Tuning a helical minibinder against a gamma carbonic anhydrase family protein

The starting design is a 71-residue minibinder that lays two helices across the loops and strands of its target, a gamma carbonic anhydrase family protein.

Target sequence: MIRSYRGHTPQIPSSCYIDLSAQILGDVVLGERSSVWMNAVLRGDVNSIRVGSCSNVQDCAVLHGQRNLYPVIVGDWVTIGHNATVHGCVVEDMCVIGMGARVLNNSRIGEGCIIAAGSVVPEHTVVPPRTLWAGVPAKLRREITDKDRALIREYAQNYLDYVDIYMSNPPKEL

Starting design: SGEEEREEAARRLRMLQDVLAYIRGYVAGAREEVRETGSEEAIRALRAYQENERESERMLREHIAEVAAKQ

A model of the two together, with the target as the first chain:
């Protein structure tokens, strides 16, 4: 369900797949070919939400900003895993936010990073580019290899393929 | 092999040095923001970035010590 709020209407290119069960409200902008999946929430009511191109926001994930302080900015080719929370932070291009991970206010996830599933990135954390972070709280584990970068690209590509399939034969409400 | 271990240790050293330099850029920027605004939010950010910096410095020191212990 895509809704305007207080004069802000979500800007969503026709090339995006938005599941019928997704909730997108207010000051939200998506780039081309991005996708928002089942029961995901992009709530642009107290701050802006920006998602680049070819990025995916998977099932039950939540994007929300911090009133007056921190918008949500997600780059291109980013995977936001199932049930992840991306709150008031910046996630640069070619990142994977693992399923169930929490990225909190004023954190900056540099280009080409992996945040492991279930990790918690505390407020005001700087994650340098091309690093892997894991745990509660998330800590630097290692650098991103060429194999990791290929996997990151493959994850995003899989969702681009799913967009093509779903848009060609959209699920029907019964 | 010993050569593969030395190469891996060298790659990790470069990575840890790059990480520290990156974080120090944020610390420097946050110090300037505190100087310009004095806001509580800017001070909290600076303190958090300094904690990031200390952790990164610790990891670098531990790696250097680990490599030295193997020689």
């Amino acid at each position: 369900m895509i809704r305007s709020y207080r004069g802000h209407t979500p800007q969503i290119p026709s090339s995006c797949y938005i599941d019928l069960s997704a909730q997108i409200l207010g000051d939200v902008v998506l780039g081309e070919r991005s996708s928002v999946w089942m029961n995901a929430v992009l709530r642009g009511d107290v701050n802006s939400i920006r998602v680049g191109s070819c990025s995916n926001v998977q099932d039950c994930a939540v994007l929300h900003g911090q009133r007056n302080l921190y918008p949500v900015i997600v780059g291109d080719w980013v995977t936001i895993g199932h049930n992840a929370t991306v709150h008031g932070c910046v996630v640069e291009d070619m990142c994977v936010i693992g399923m169930g991970a929490r990225v909190l206010n004023n954190s900056r996830i540099g280009e080409g990073c992996i945040i492991a599933a279930g990790s918690v990135v505390p407020e005001h954390t700087v994650v340098p580019p091309r690093t892997l972070w894991a745990g509660v709280p998330a800590k630097l584990r290692r650098e991103i290899t060429d194999k990791d970068r290929a996997l990151i690209r493959e994850y995003a590509q899989n969702y681009l393929d799913y967009v093509d399939i779903y848009m060609s034969n959209p699920p029907k409400e019964l | 092999s010993g050569e593969e271990e030395r190469e891996e240790a060298a790659r990790r050293l470069r990575m840890l040095q790059d990480v520290l330099a990156y974080i120090r850029g944020y610390v420097a920027g946050a110090r300037e923001e505190v100087r310009e605004t004095g806001s509580e939010e800017a001070i909290r950010a600076l303190r958090a970035y300094q904690e990031n910096e200390r952790e990164s410095e610790r990891m670098l020191r531990e790696h250097i010590a680990e490599v030295a212990a193997k020689q």

From the binder's first helix, M15 rests on target R142 and E143, while V19, Y22 and I23 gather around target P128. Y26 lies against target V126 and hydrogen-bonds to target R108. From the second helix, E41, Y49 and N52 hydrogen-bond to the target's Y70, N106 and V126 backbone, respectively. Binder A48 sits against target H124, and binder M59 against target L140.

All structures and outcomes here are computed, and none has experimental backing. Each mutant is built on, and compared with, the working design, meaning the best so far.

1. How does Y22M fare against the target compared with the working design? Prediction: It fares far worse. Y22, on the first helix, spreads its ring over target V126, P128 and P129. With methionine there, the binder cannot be placed reliably, so there are no new contacts to read. Aromatic rings stack well on prolines, and a flexible chain is plausibly a poor substitute. Y22 stays.

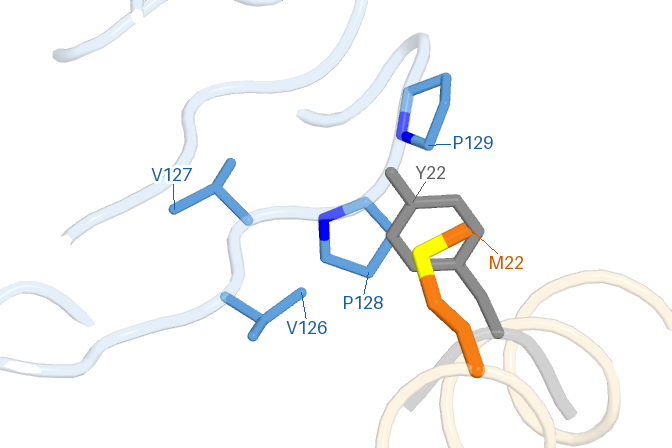
Y22M beside target V126, V127, P128 and P129, with the old side chain gray, the new one orange and target residues blue. The close-ups each come from a single predicted structure, whose polar contacts are dashed; the text follows the consensus of the predictions, so the two can differ.

2. Is E33K/M59Q a gain, a loss or a wash? Prediction: A gain. Position 33, on the first helix, has no lasting target contact either way. On the second helix, M59 leans on target L140, whereas glutamine hydrogen-bonds to that residue's backbone. Binder E55 also settles against target K139, though binder R58 comes near that like charge. The backbone bond is a plausible source of the gain, but neither edit is tested alone. Both enter the working design.

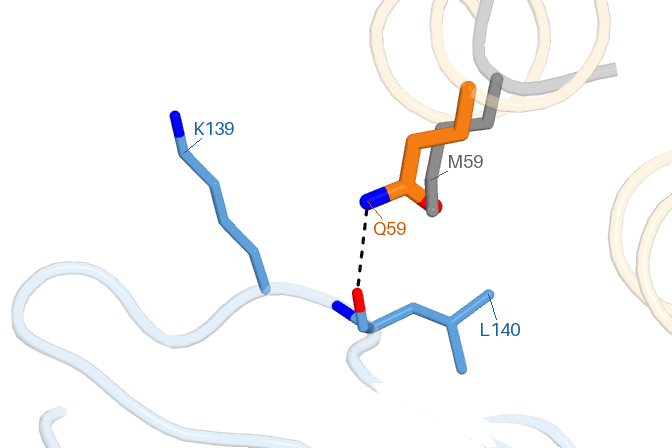
M59Q with target K139 and L140.

3. What is the expected binding outcome of V19T/E55R? Prediction: Probably greatly diminished binding. Threonine keeps valine's contacts with target P128 and L140, but brings a hydroxyl to a nonpolar patch. Position 55 trades its contact with target K139 for a hydrogen bond to target T125. Binder E41 and A45 lose their packing on target Y70 and H124, respectively, while binder R58 parts from target K139. Either edit could be responsible, and neither is kept.

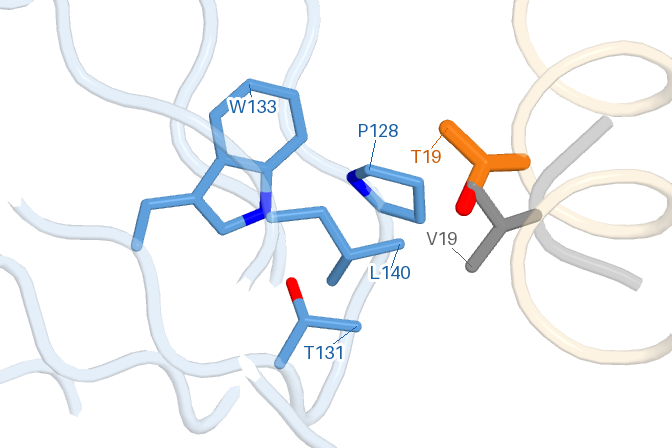
V19T with target P128, T131, W133 and L140.

4. Would you expect I23V/E55R to loosen or tighten the binder's hold? Prediction: It loosens the hold sharply. In the working design, I23 only grazes target V126 and P128, and E55 lies against target K139. The mutant yields no trustworthy bound arrangement. E55R is shared with the previous mutant, which casts suspicion on a positive charge near the target's lysine, though the shorter side chain at 23 may also matter. Both edits are dropped.

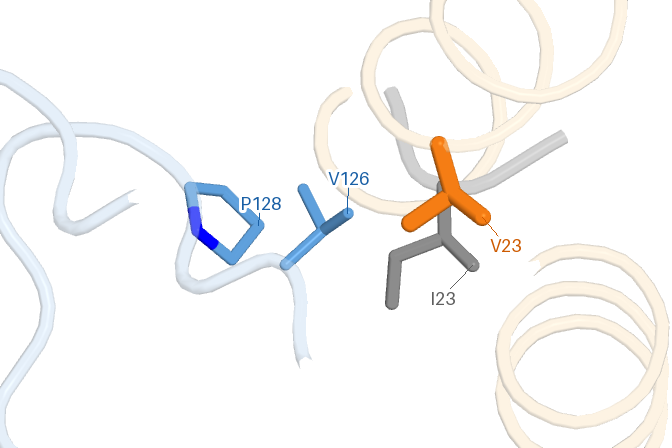
I23V with target V126 and P128.

5. Does R12D compromise or improve binding relative to the working design? Prediction: It compromises binding severely. R12, on the first helix, hydrogen-bonds to the backbone of target R141, while aspartate finds no lasting partner. Binder M15 also slips off target L140, and binder E55 and R58 leave target K139. Arginine's reach and hydrogen-bond donors may help seat this end of the interface, and it stays.

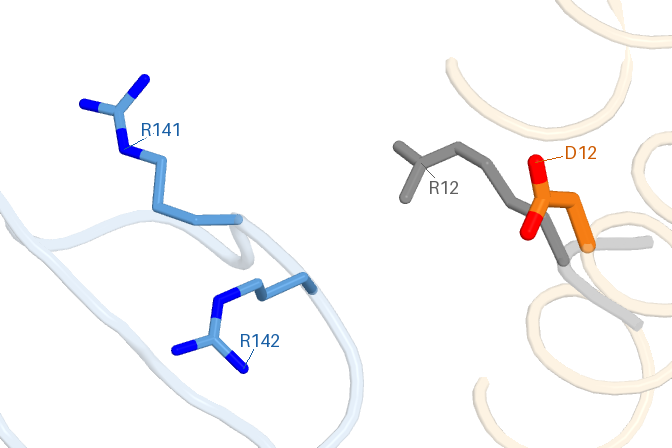
R12D with target R141 and R142.

6. How does Y49R fare against the target? Prediction: It fares better. Y49, on the second helix, hydrogen-bonds to target N106 and lies against target H124 and V126. Arginine gives up the H124 contact, keeps V126 and bonds to the backbone of N106. Binder R58 also no longer sits near the positive target K139. Arginine may suit this spot because its stem can cover the valine while its tip reaches the loop's backbone. Y49R joins the working design.

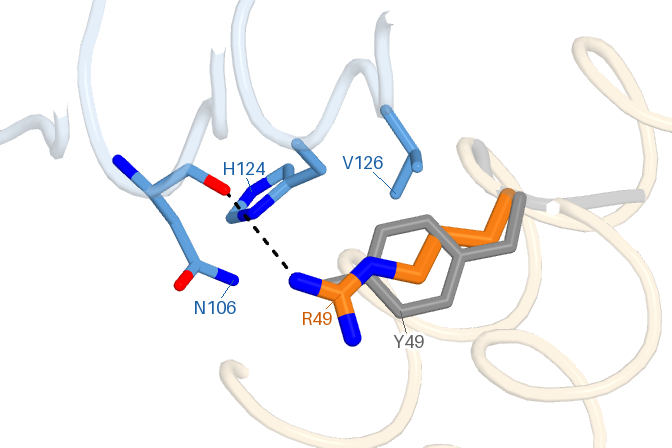
Y49R with target N106, H124 and V126.

7. A quick check on V19L: gain, loss or wash? Prediction: A loss. Leucine keeps valine's contacts with target P128 and L140 and adds target T131. However, binder M15 loses its packing on L140, and binder Q59 loses its backbone bond there. The larger side chain seems to win its extra contact by displacing its neighbours. V19 remains.

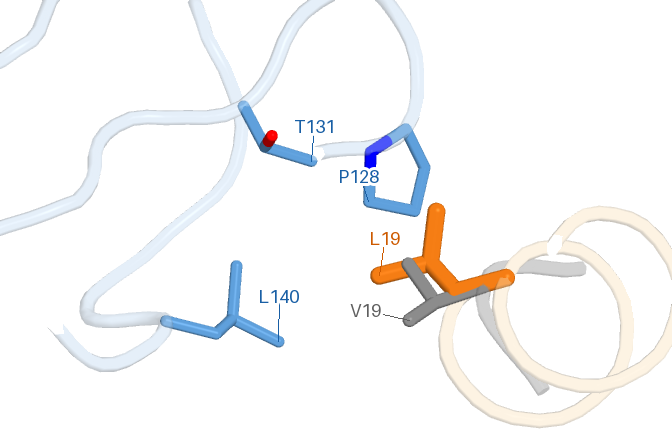
V19L with target P128, T131 and L140.

8. What binding outcome should we expect from N52H? Prediction: Probably diminished binding. N52, on the second helix, hydrogen-bonds to the backbone of target V126. Histidine instead rests against target T125, and binder I23 comes away from target P128. The compact amide probably meets the backbone at a distance and angle that the ring cannot match. N52 is retained.

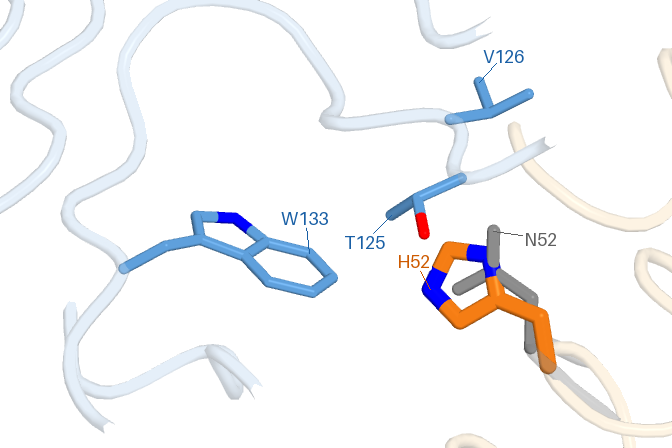
N52H with target T125, V126 and W133.

9. Would you expect E41I to change the binder's hold on the target? Prediction: No, the hold is about the same. E41, on the second helix, lies against target L69 and Y70 and hydrogen-bonds to the tyrosine. Isoleucine keeps only the L69 contact. Perhaps the hydrogen bond is worth little, or a better nonpolar match with leucine offsets its loss. The working design keeps E41.

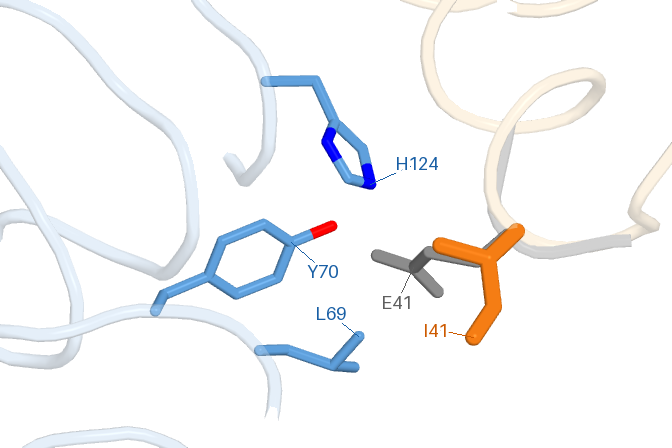
E41I with target L69, Y70 and H124.

10. Does E41Y/A45S help or compromise binding? Prediction: It compromises binding badly. Tyrosine at 41 keeps target L69 and loses target Y70, just as isoleucine does. One helical turn along, serine sits against target H124 as alanine did. These contacts do not explain so large a drop. Tyrosine's bulk and serine's polarity are both candidates, and neither edit is carried forward.

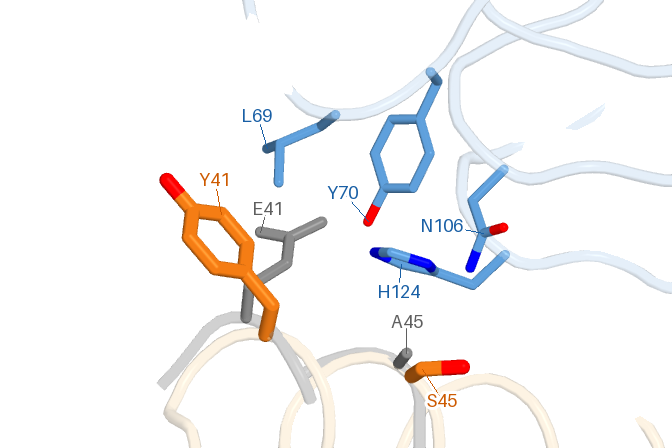
E41Y/A45S with target L69, Y70, N106 and H124.

11. How does E55D fare compared with the working design? Prediction: It fares about equally. E55 now only brushes target K139, and the shorter aspartate forms a salt bridge with it. Pairing charges means stripping some water from both, which may cancel the benefit here. E55 stays.

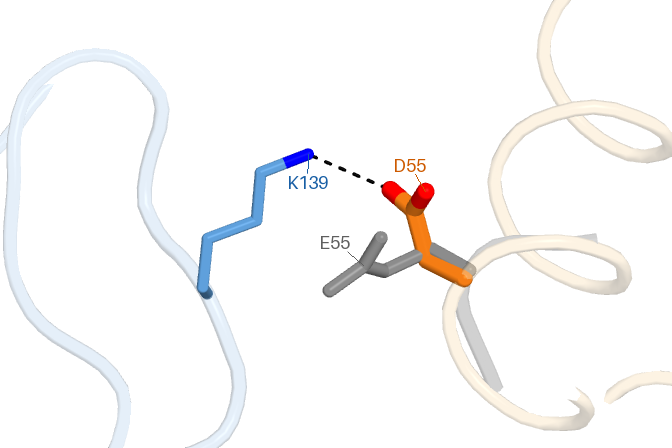
E55D with target K139.

12. Gain, loss or wash for Y22M/E41I? Prediction: A large loss. Methionine at 22 still touches target P128 and P129 but loses target V126, and binder Y26 loses both its hydrogen bond and its packing with target R108. Isoleucine at 41 again keeps target L69 without Y70. Since E41I alone is about neutral and Y22M alone is very costly, the missing ring is the likely cause. Neither edit is kept.

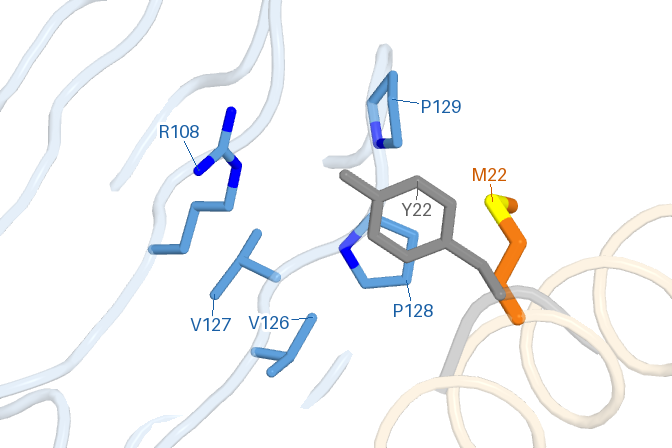
Y22M with target R108, V126, V127, P128 and P129.

13. What is the expected outcome of R44T/N52D? Prediction: Probably much weaker binding. Position 44, on the second helix, only skims target H124 with either side chain. Aspartate at 52 keeps a hydrogen bond to the backbone of target V126, and binder R49 even gains one to the backbone of target H124. The contacts leave the result unexplained. Burying a charge at 52 could be costly, but so could removing the arginine at 44. Both edits are set aside.

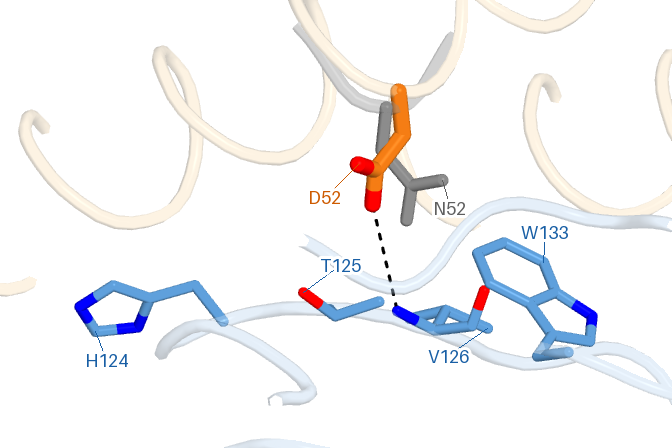
N52D with target H124, T125, V126 and W133.

14. Would E41T/R49S tighten or loosen the binder's hold? Prediction: It loosens the hold. Threonine at 41 loses the hydrogen bond to target Y70 and scarcely reaches that residue or target L69. Serine at 49 gives up the target's N106 backbone and V126, leaving a faint touch on H124. Binder Y26 also disengages from target R108. Both replacements may be too short, though their effects cannot be separated. The working design is unchanged.

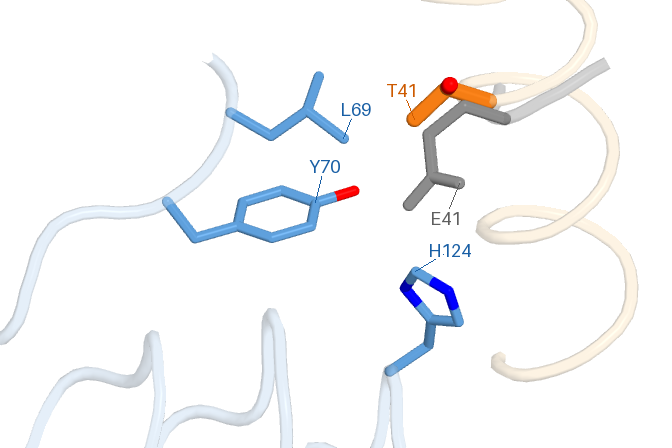
E41T with target L69, Y70 and H124.

15. Does R12F improve or compromise binding? Prediction: It compromises binding. R12 makes only glancing contact with target R141 in the current working design, and phenylalanine makes no lasting contact at all. So small a change explains little. Still, both aspartate and phenylalanine fall short here, suggesting that a long, positive side chain is useful. R12 remains.

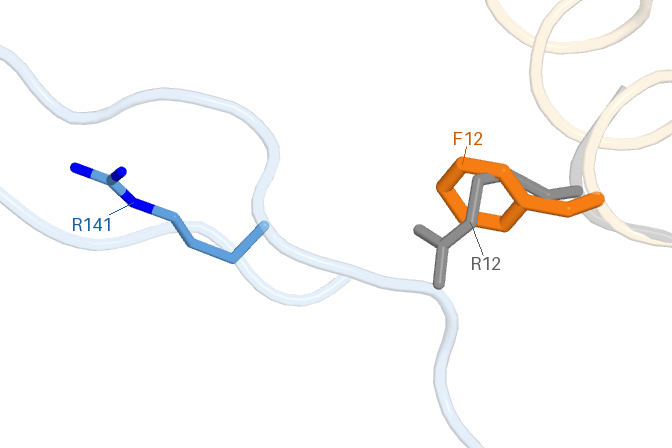
R12F with target R141.

16. How does the E41D/Q59E mutant fare against the target? Prediction: It fares worse. Aspartate at 41 preserves the packing on target L69 and Y70 and the hydrogen bond to Y70. Glutamate at 59 loses the backbone bond to target L140 and hardly meets that residue. Unlike glutamine, charged glutamate cannot donate a hydrogen bond, which offers a possible explanation, although neither edit is tested alone. Neither is adopted.

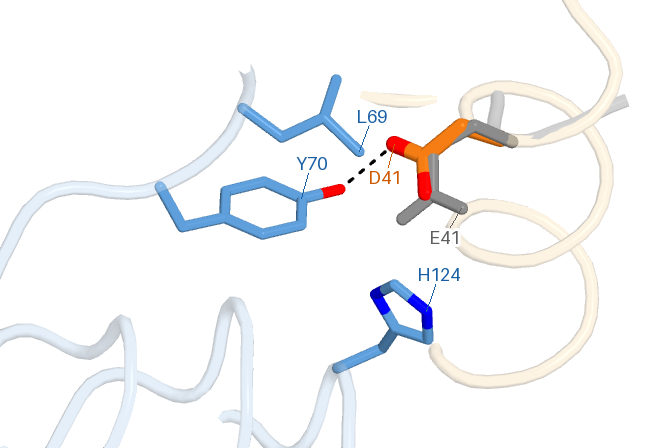
E41D with target L69, Y70 and H124.

17. Is Q59I a gain, a loss or a wash? Prediction: A loss. Glutamine's bond to the backbone of target L140 disappears, and isoleucine makes no persistent contact in its place. Binder M15 also loses its packing on L140. This single edit supports the idea that position 59 benefits from an amide that can reach the strand's backbone. Q59 stays.

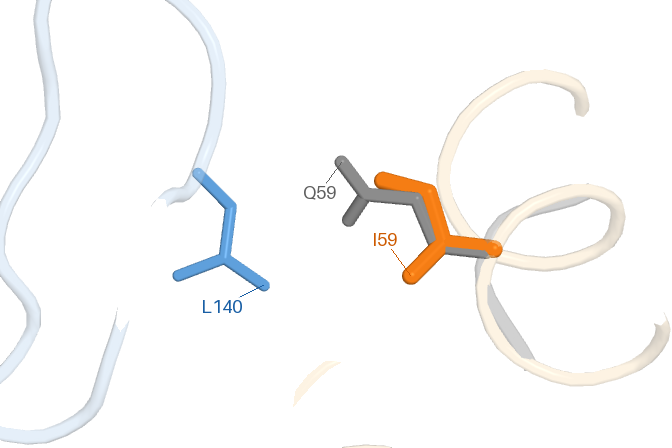
Q59I with target L140.

18. What binding outcome do you expect from E41S/Q59I? Prediction: Probably greatly diminished binding. Isoleucine at 59 again forfeits the bond to target L140. Serine at 41 loses target L69 and the hydrogen bond to target Y70, which it now only grazes. The drop is larger than for Q59I alone, suggesting that serine adds a cost, perhaps because it lacks the L69 packing that E41I preserves. Neither edit is kept.

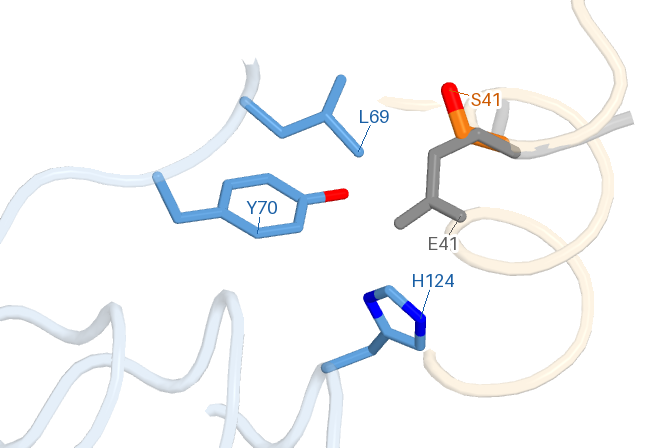
E41S with target L69, Y70 and H124.

The best design overall carries E33K/Y49R/M59Q. It is predicted to bind far better than the starting design, and its interface is modelled with confidence.

Final design: SGEEEREEAARRLRMLQDVLAYIRGYVAGAREKVRETGSEEAIRALRARQENERESERQLREHIAEVAAKQ

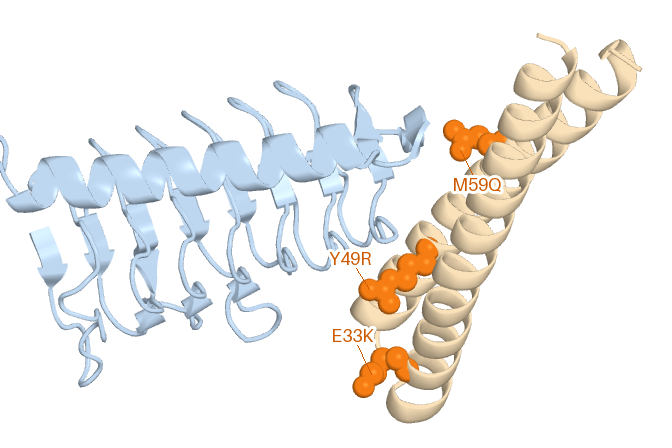
The whole final complex, with the target pale blue, the binder pale orange and the side chains that differ from the start as orange spheres.

So what does this target want from a binder? On the first helix, the predictions favor close nonpolar packing over target V126, P128, P129 and L140, with an aromatic tyrosine at binder position 22 and a compact valine at 19. Binder M15, I23 and Y26 complete that face, and arginine is preferred at 12.

On the second helix, the predictions favor side chains that hydrogen-bond to the target's backbone: arginine at 49 for target N106, asparagine at 52 for target V126 and glutamine at 59 for target L140. Binder position 41 accepts glutamate or isoleucine, both of which reach target L69, and position 55 accepts either acid near target K139.

The predictions argue against methionine at binder position 22, extra bulk at 19, histidine at 52, isoleucine at 59, and aspartate or phenylalanine at 12. With less certainty, because these edits appear only in pairs, they also disfavor arginine at 55, acids at 52 or 59, and small hydroxyl-bearing side chains at 19, 41, 45 or 49.